Q: The target is the DUF433 domain-containing protein, and the binder is an 89-residue minibinder. What are the two starting sequences?

Target sequence: MKIQVKHPYITVKQGICGGRPVVKGTRIPVWAIIGYYKKLNYPIEEILKQLPELSPAQIYDAFSFYYDHQKEIEEEIELNSDEGHWKKQPLRDEN

Starting binder sequence: PSLREMRRLFREYLREGIEYVEEGRFNPYYIDLLLIELSRYVPEDVADEIEEFLYANVNNPKAVKEYLESLLESEYIRKKIEEKYRELQ

In silico complex, binder last:
Amino acid sequence: MKIQVKHPYITVKQGICGGRPVVKGTRIPVWAIIGYYKKLNYPIEEILKQLPELSPAQIYDAFSFYYDHQKEIEEEIELNSDEGHWKKQPLRDEN
Amino acid sequence: PSLREMRRLFREYLREGIEYVEEGRFNPYYIDLLLIELSRYVPEDVADEIEEFLYANVNNPKAVKEYLESLLESEYIRKKIEEKYRELQ
């Protein structure tokens, strides 16, 4: 997918997430952020707990990017995601 | 987290990955999720190395399993986790 410059926190980087869109400066793909919302019905506060390196600005930009590319990202979430993974608690302790 | 906790968590995520391989659930989307967790505990260049190997071998479950098992016992990895720990201090 070709990144357009209208989403300042989203980029594509060779060698990270197979070239899928990620939050700039991280290894976190847009599809995973949206997956928390769509699969687990998480509000932004809970997404921040799961992905503590992110800011609200980054998360909202990922949602903005998602709505510009909704079909493709939803297909990634539904067709290639393991449902059991989304219901899992993280192994790490929350601080 | 403590260095001991970082090493424990890294190993537990490696074991999760091995389990996914054994269950036929290992794919590029799982690689992405696994690397989110693993990358918290090693330097960026090590995370890049791991991701590159996993993507290059995603359709070779034997190779992926052997690689992940080798990381469980790797003194190189153990030192790299300590390096990451010091960066976070």

A: Those are the two chains. Nobody has measured binding here: the structures and the effects described are all computed by a structure prediction model.

Q: The first candidate is Ile36Tyr + Ser39Tyr, two changes on the binder's helix 2. How does it compare with the starting design?

A: It ranks far lower, so the starting design remains the working design. There, the binder's Ile36 packs against the target's Ile28 and Pro29, while Ser39 only grazes the target's Arg27. With both tyrosines in place, the model no longer settles on a reliable docking. Two bulky aromatic rings may be too large for this surface, but the pair doesn't show which one matters more.

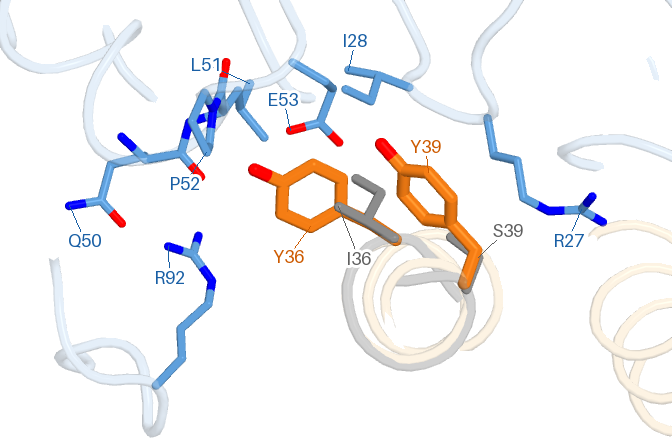
Ile36Tyr + Ser39Tyr laid onto the earlier design's pose, near the target's Arg27, Ile28 and Leu51, with old side chains gray, new ones orange and target residues blue. Only one of the repeated predictions is pictured each time, with dashes for its possible hydrogen bonds; some don't hold up in repeat predictions, and the text doesn't count them.

Q: Next is Glu12Phe + Arg40Trp, which puts an aromatic residue on helix 1 and another on helix 2. What is the effect?

A: The predicted effect is strongly negative, and the working design is unchanged. Its Arg40 forms a salt bridge with the target's Glu53 and a hydrogen bond to the backbone of the target's Gln50; Glu12 makes only slight contact with the target's Leu91. The candidate has no dependable predicted pose. Tryptophan cannot replace arginine's positive charge, a likely part of the problem, though Glu12Phe may contribute too.

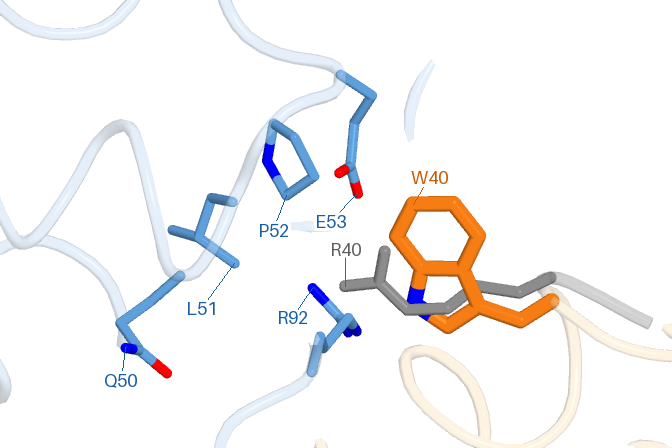
Arg40Trp in close-up, with the target's Gln50, Leu51, Pro52, Glu53 and Arg92.

Q: Asn60Asp adds a negative charge in a binder loop. Does that matter?

A: Predicted binding is essentially unchanged, and the change is not carried forward. Neither the asparagine nor the aspartate has a lasting contact with the target. The binder's Ala47 does lose its packing on the target's Arg27, but with no visible cost. The simplest reading is that residue 60 sits too far from the target for its charge to count.

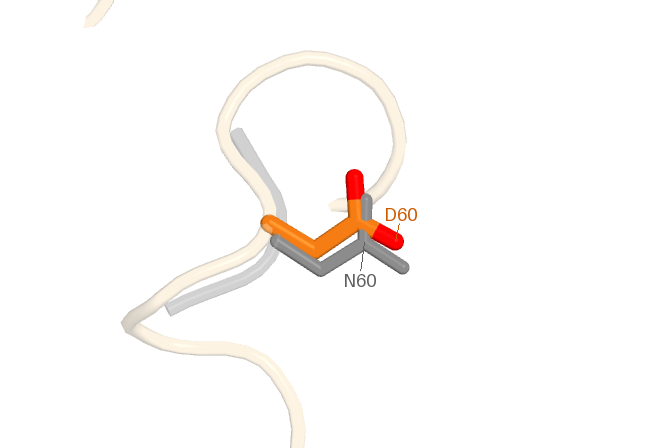
Asn60Asp in close-up, with no target residue near enough to be drawn.

Q: What about Glu16Asp + Arg25Phe, with one change on helix 1 and the other in the loop after it?

A: This candidate is predicted to weaken binding greatly, so the working design stays. In that design, the binder's Glu16 pairs with the target's Lys88, and the binder's Arg25 pairs with the target's Asp82. Both salt bridges are absent from any trustworthy pose once the changes are made. Phenylalanine has no charge to offer Asp82, which may be costly, but the shorter acid at position 16 cannot be ruled out as a cause.

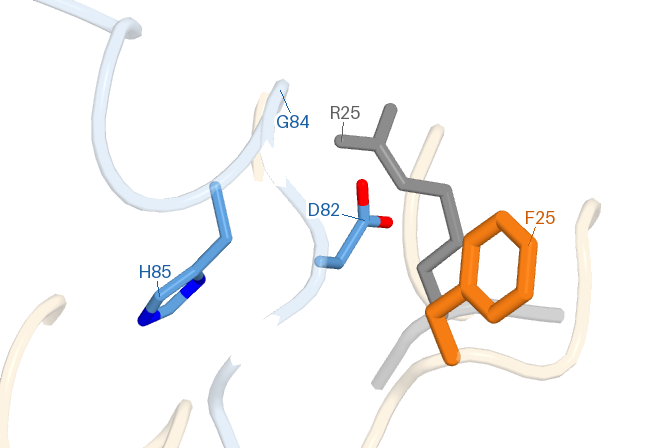
Arg25Phe in close-up, with the target's Asp82, Gly84 and His85.

Q: Pro28Glu + Glu51Leu adds an acid at the start of helix 2 and removes one from helix 3. Where does that land?

A: It ranks lower than the working design and is set aside. The new Glu28 gains a salt bridge with the target's Arg20. Meanwhile, Leu51 gives up the old glutamate's salt bridge with the target's Arg27, its hydrogen bond to the backbone of Cys17 and its packing on Ile16. The binder's Tyr55 also loses its hydrogen bond to Arg20. One inference is that the new charge pair does not make up for the polar contacts lost around Glu51.

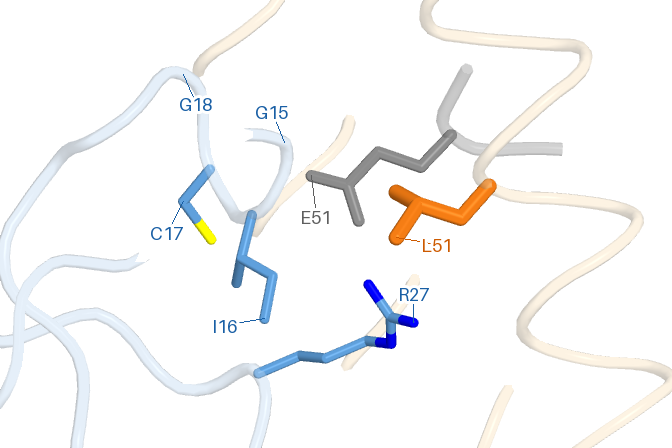
Glu51Leu in close-up, with the target's Gly15, Ile16, Cys17, Gly18 and Arg27.

Q: Tyr13Phe + Tyr29Trp swaps aromatics for aromatics, on helices 1 and 2. Is that tolerated?

A: Predicted binding is reduced, and neither change is kept. Phe13 loses the old tyrosine's contacts with the target's Leu91, including a hydrogen bond to its backbone. Trp29 still packs on the target's Trp31 and Asn80, but no longer on Arg20 or Glu76. The whole binder shifts, breaking the salt bridge between its Glu37 and the target's Arg92. Tryptophan's larger ring may contribute to that shift, though the two changes are not separated.

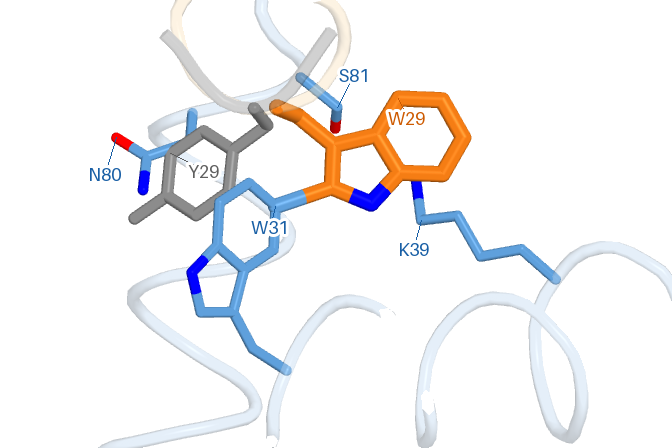
Tyr29Trp, with the old binder laid onto the new pose, beside the target's Trp31, Lys39, Asn80 and Ser81.

Q: Leu33Met + Ala47Gly makes two modest changes, on helices 2 and 3. How does the candidate do?

A: Much worse: it ranks far below the working design, which stands. There, the binder's Leu33 packs between the target's Trp31 and His85, and its Ala47 touches Arg27. The model finds no convincing placement for the altered binder. Glycine tends to loosen helices, so Ala47Gly could be harmful, but the contacts cannot divide the blame.

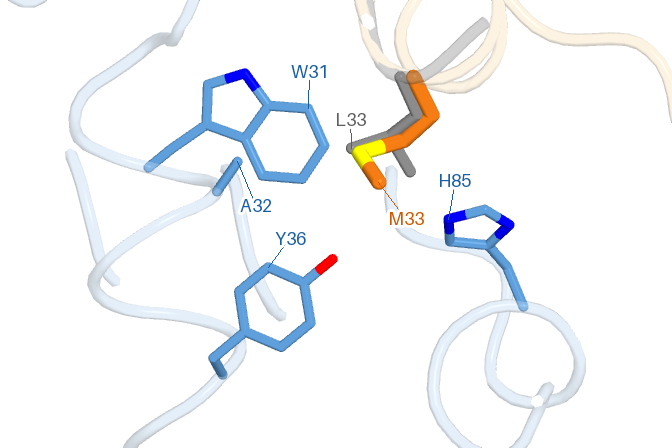
Leu33Met laid onto the earlier design's pose, near the target's Trp31, Ala32, Tyr36 and His85.

Q: Glu12Gly is a single change on helix 1. What does it do?

A: It is predicted to diminish binding, and Glu12 is retained. The glutamate itself has only marginal contact with the target's Leu91. Its neighbors change more: the binder's Leu9 no longer packs on the target's Leu91 and Arg92, and Tyr13 loses its hydrogen bond to Leu91's backbone. Glycine's flexibility may disturb the helix that positions these residues.

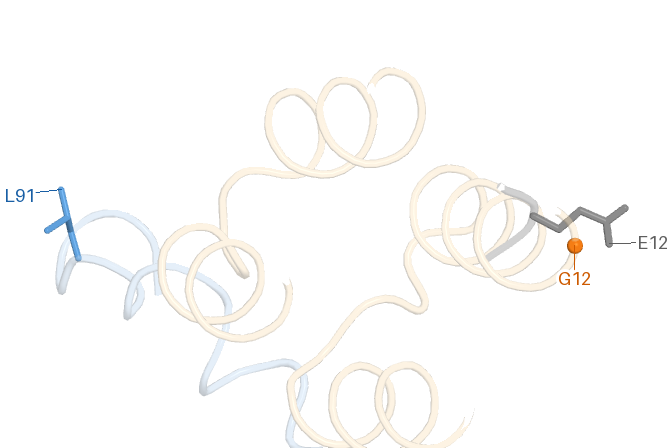
Glu12Gly in close-up, with the target's Leu91.

Q: Arg40Asn + Glu51Asp shortens a polar side chain on helix 2 and another on helix 3. Are the shorter versions good enough?

A: No, the predicted loss is large and the working design is unchanged. Asn40 makes no stable contact with the target, so the bonds to Glu53 and Gln50 disappear. Asp51 keeps its salt bridge with the target's Arg27 and its hydrogen bond to Cys17's backbone, but not the packing on Ile16. The missing charge at position 40 is a plausible contributor; the pairing prevents a firmer conclusion.

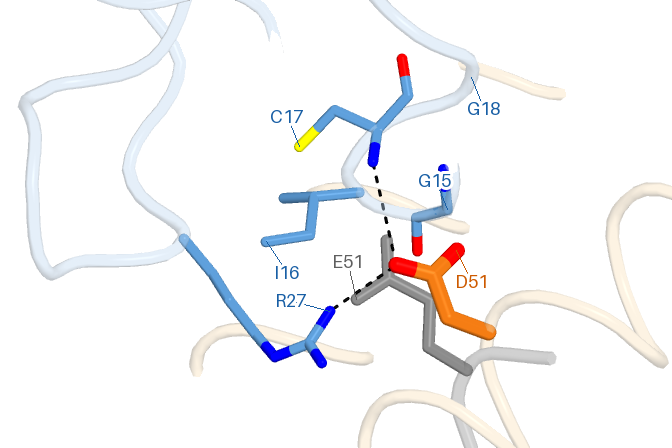
Glu51Asp in close-up, with the target's Gly15, Ile16, Cys17, Gly18 and Arg27.

Q: Tyr20Phe + Pro28Gln removes a hydroxyl from helix 1 and a proline from helix 2. What happens?

A: The predicted effect is positive, and both changes are carried forward in a new working design. Phe20 now packs on the target's His85, where the tyrosine had only loose contacts. The binder's Arg25 gains a hydrogen bond from its backbone to His85. Gln28 remains only lightly in touch with the target's Arg20. There are losses too, including the salt bridge between the binder's Glu16 and the target's Lys88. Better aromatic packing may help, but the benefit cannot be assigned to either change alone.

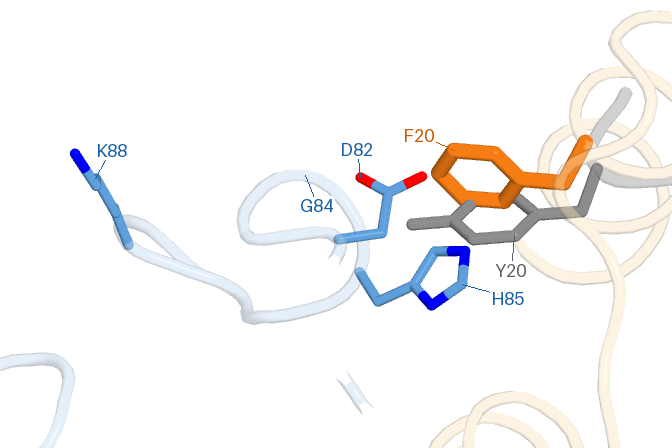
Tyr20Phe in close-up, with the target's Asp82, Gly84, His85 and Lys88.

Q: Building on that design, Asp48Glu + Tyr55Gln alters two helix 3 residues. Does it hold up?

A: It is predicted to weaken binding greatly, so neither change is adopted. Glu48 keeps the negative charge but loses the salt bridge with the target's Arg27. Gln55 only brushes the target's Gly18 and Arg20, where the tyrosine packed on Cys17 and Gly18 and hydrogen-bonded to Arg20. A few new hydrogen bonds elsewhere do not rescue the ranking. Glutamine lacks tyrosine's aromatic ring, which probably explains the lost packing, if not the whole result.

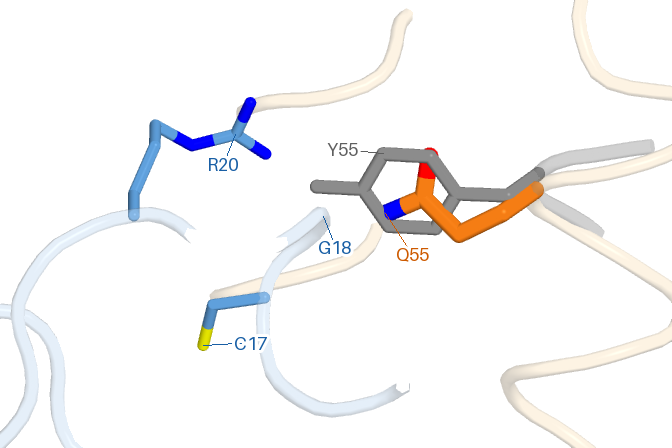
Tyr55Gln in close-up, with the target's Cys17, Gly18 and Arg20.

Q: Leu35Tyr + Ile36Val enlarges one helix 2 side chain and trims its neighbor. What is the outcome?

A: The candidate ranks far lower, leaving the working design as it was. Leu35 has only a faint contact with the target's Arg27, whereas Ile36 packs on Ile28 and Pro29. After the changes, no docking can be relied on. Tyrosine's bulk at position 35 is one possible cause, and valine's smaller surface at position 36 is another.

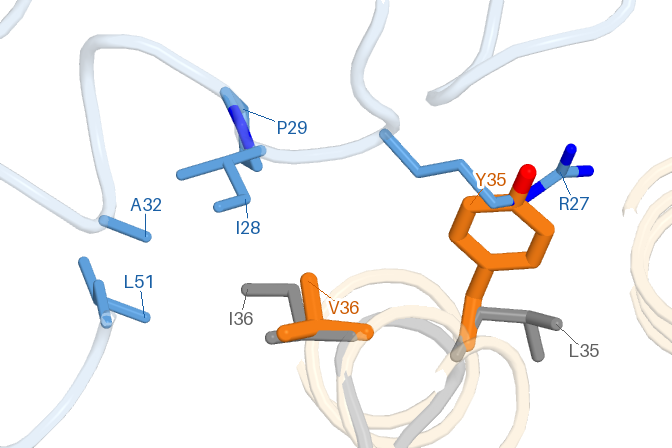
Leu35Tyr + Ile36Val laid onto the earlier design's pose, near the target's Arg27, Ile28, Pro29, Ala32 and Leu51.

Q: Asp32Glu keeps the charge on helix 2 and lengthens the side chain. Is that a safe swap?

A: It is not: predicted binding is greatly reduced, and Asp32 stays. Glu32 retains the salt bridge with the target's Arg20 and the hydrogen bond to Trp31, but it loses the packing on Cys17. Nearby, the binder's Glu51 drops its hydrogen bond to Cys17's backbone. The extra length may fit poorly here, although the contacts alone hardly account for so large a fall.

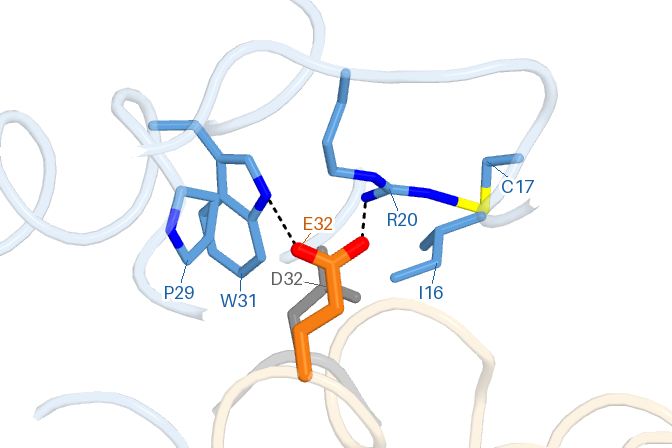
Asp32Glu in close-up, with the target's Ile16, Cys17, Arg20, Pro29 and Trp31.

Q: Tyr13Gln replaces an aromatic residue on helix 1 with a polar one. How does that rank?

A: It ranks higher, and Gln13 joins the working design. The glutamine forms a hydrogen bond to the target's Lys87 in place of the tyrosine's packing on Leu91. The binder also gives up Leu9's packing on Leu91 and Arg92, and Glu37's salt bridge with Arg92. A polar side chain may suit the lysine better, though the contacts do not fully explain why these losses are tolerated.

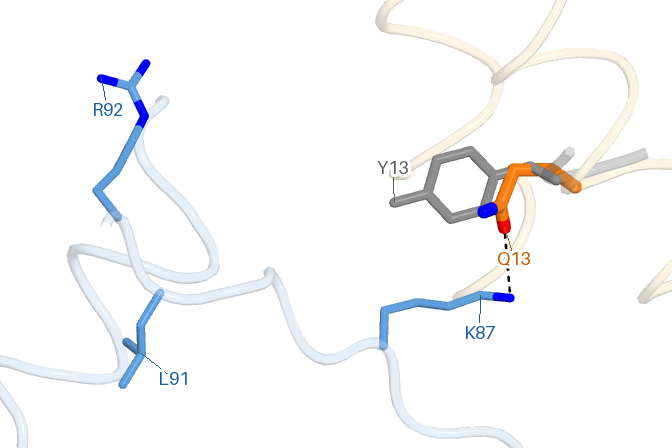
Tyr13Gln in close-up, with the target's Lys87, Leu91 and Arg92.

Q: With Gln13 included, what does Leu35Met + Ser39Asp do on helix 2?

A: It is predicted to strengthen binding, and both changes enter the working design. Asp39 packs on the target's Arg27 and forms a salt bridge with it, where the serine made little contact. The binder's Glu44 adds a hydrogen bond from its backbone to Arg27. Met35 stays at the edge of the same arginine, much like the leucine. Opposite charges offer a sensible reason for the gain, but Met35's share is untested.

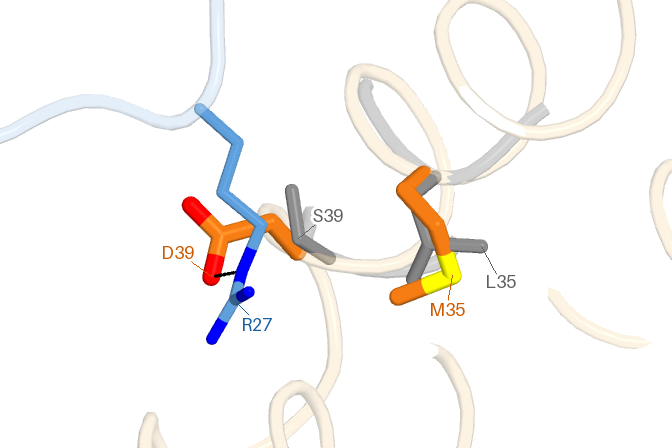
Leu35Met + Ser39Asp in close-up, with the target's Arg27.

Q: Leu33Phe + Ala47Ile then adds bulk on helices 2 and 3. Does the larger surface pay off?

A: It does not; the predicted effect is strongly negative, and the working design holds. Phe33 touches more of the target, adding Ala32, Tyr36 and Lys87 to Trp31, His85 and Trp86. Ile47 still packs on Arg27. However, the binder's Asp39 loses its salt bridge with Arg27, and Glu44 loses its salt bridge with Lys13. The added bulk may disturb these charge pairs, with either change potentially responsible.

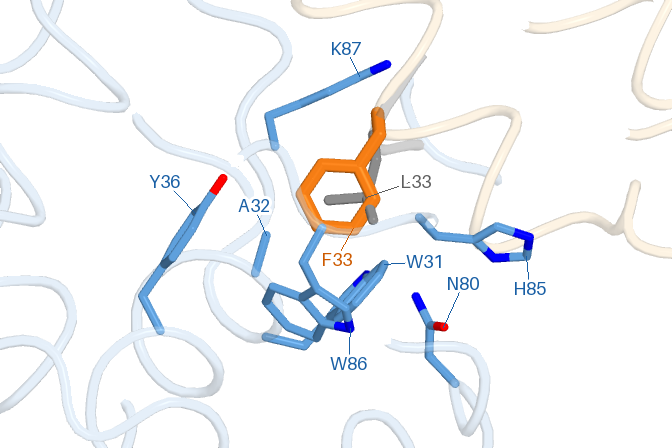
Leu33Phe in close-up, with the target's Trp31, Ala32, Tyr36, Asn80, His85, Trp86 and Lys87.

Q: Asp32Met + Asp48Tyr removes an acid from helix 2 and another from helix 3. What is predicted?

A: Binding is predicted to be far weaker, and the working design is kept. Its Asp32 has a salt bridge with the target's Arg20 and a hydrogen bond to Trp31, while Asp48 has a salt bridge with Arg27. The candidate gives no credible pose in which to replace them. Removing two negative charges that face arginines is a reasonable explanation, without showing which loss is worse.

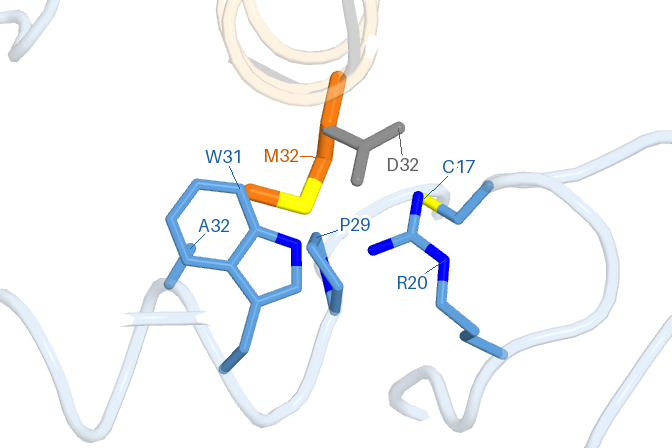
Asp32Met laid onto the earlier design's pose, near the target's Cys17, Arg20, Pro29, Trp31 and Ala32.

Q: Which design is best overall, and what does it teach?

A: The best is the working design carrying Tyr13Gln, Tyr20Phe, Pro28Gln, Leu35Met and Ser39Asp. It ranks far higher than the starting design in the predictions.

Final binder sequence: PSLREMRRLFREQLREGIEFVEEGRFNQYYIDLLMIELDRYVPEDVADEIEEFLYANVNNPKAVKEYLESLLESEYIRKKIEEKYRELQ

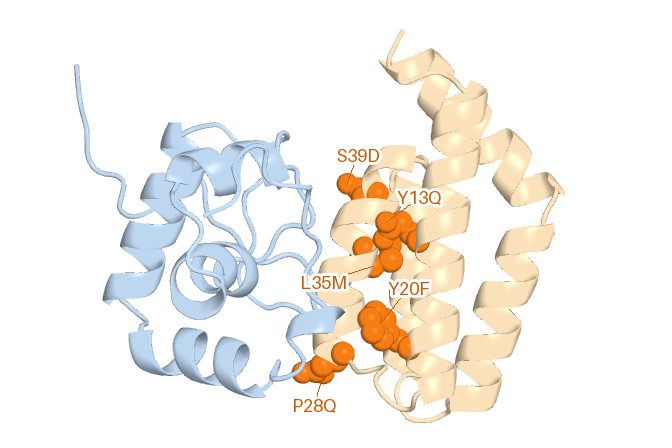
The whole final complex, with the target pale blue, the binder pale orange and the side chains that differ from the start shown as orange spheres.

Q: So what does this target want from a binder?

A: The predictions favor acids facing the target's arginines. Asp32 meets Arg20, while Asp39, Asp48 and Glu51 meet Arg27. Charge alone is not enough: Asp32Glu fails by itself, so length matters there. Shortening Glu51 or lengthening Asp48 also accompanies a loss, but only in paired changes.

Positive charge suits binder positions 25 and 40, opposite the target's Asp82 and Glu53. Candidates that replace either arginine rank far lower, always with a second change present.

Between the charges, the predictions favor fitted nonpolar and aromatic side chains. Leu33 packs by Trp31 and His85, Ile36 by Ile28 and Pro29, and Tyr29 by Trp31. Tyr55 combines packing on Cys17 and Gly18 with a hydrogen bond to Arg20. Every replacement tried at these four positions ranks lower, though always in a pair. Phe20, facing His85, appears in a successful pair.

On helix 1, glutamine is favored at position 13, near Lys87, while glycine is best avoided at position 12. Position 60 appears indifferent to the one change tried. Above all, avoid trading a matched charge for bulk, or assuming that more contact means stronger predicted binding.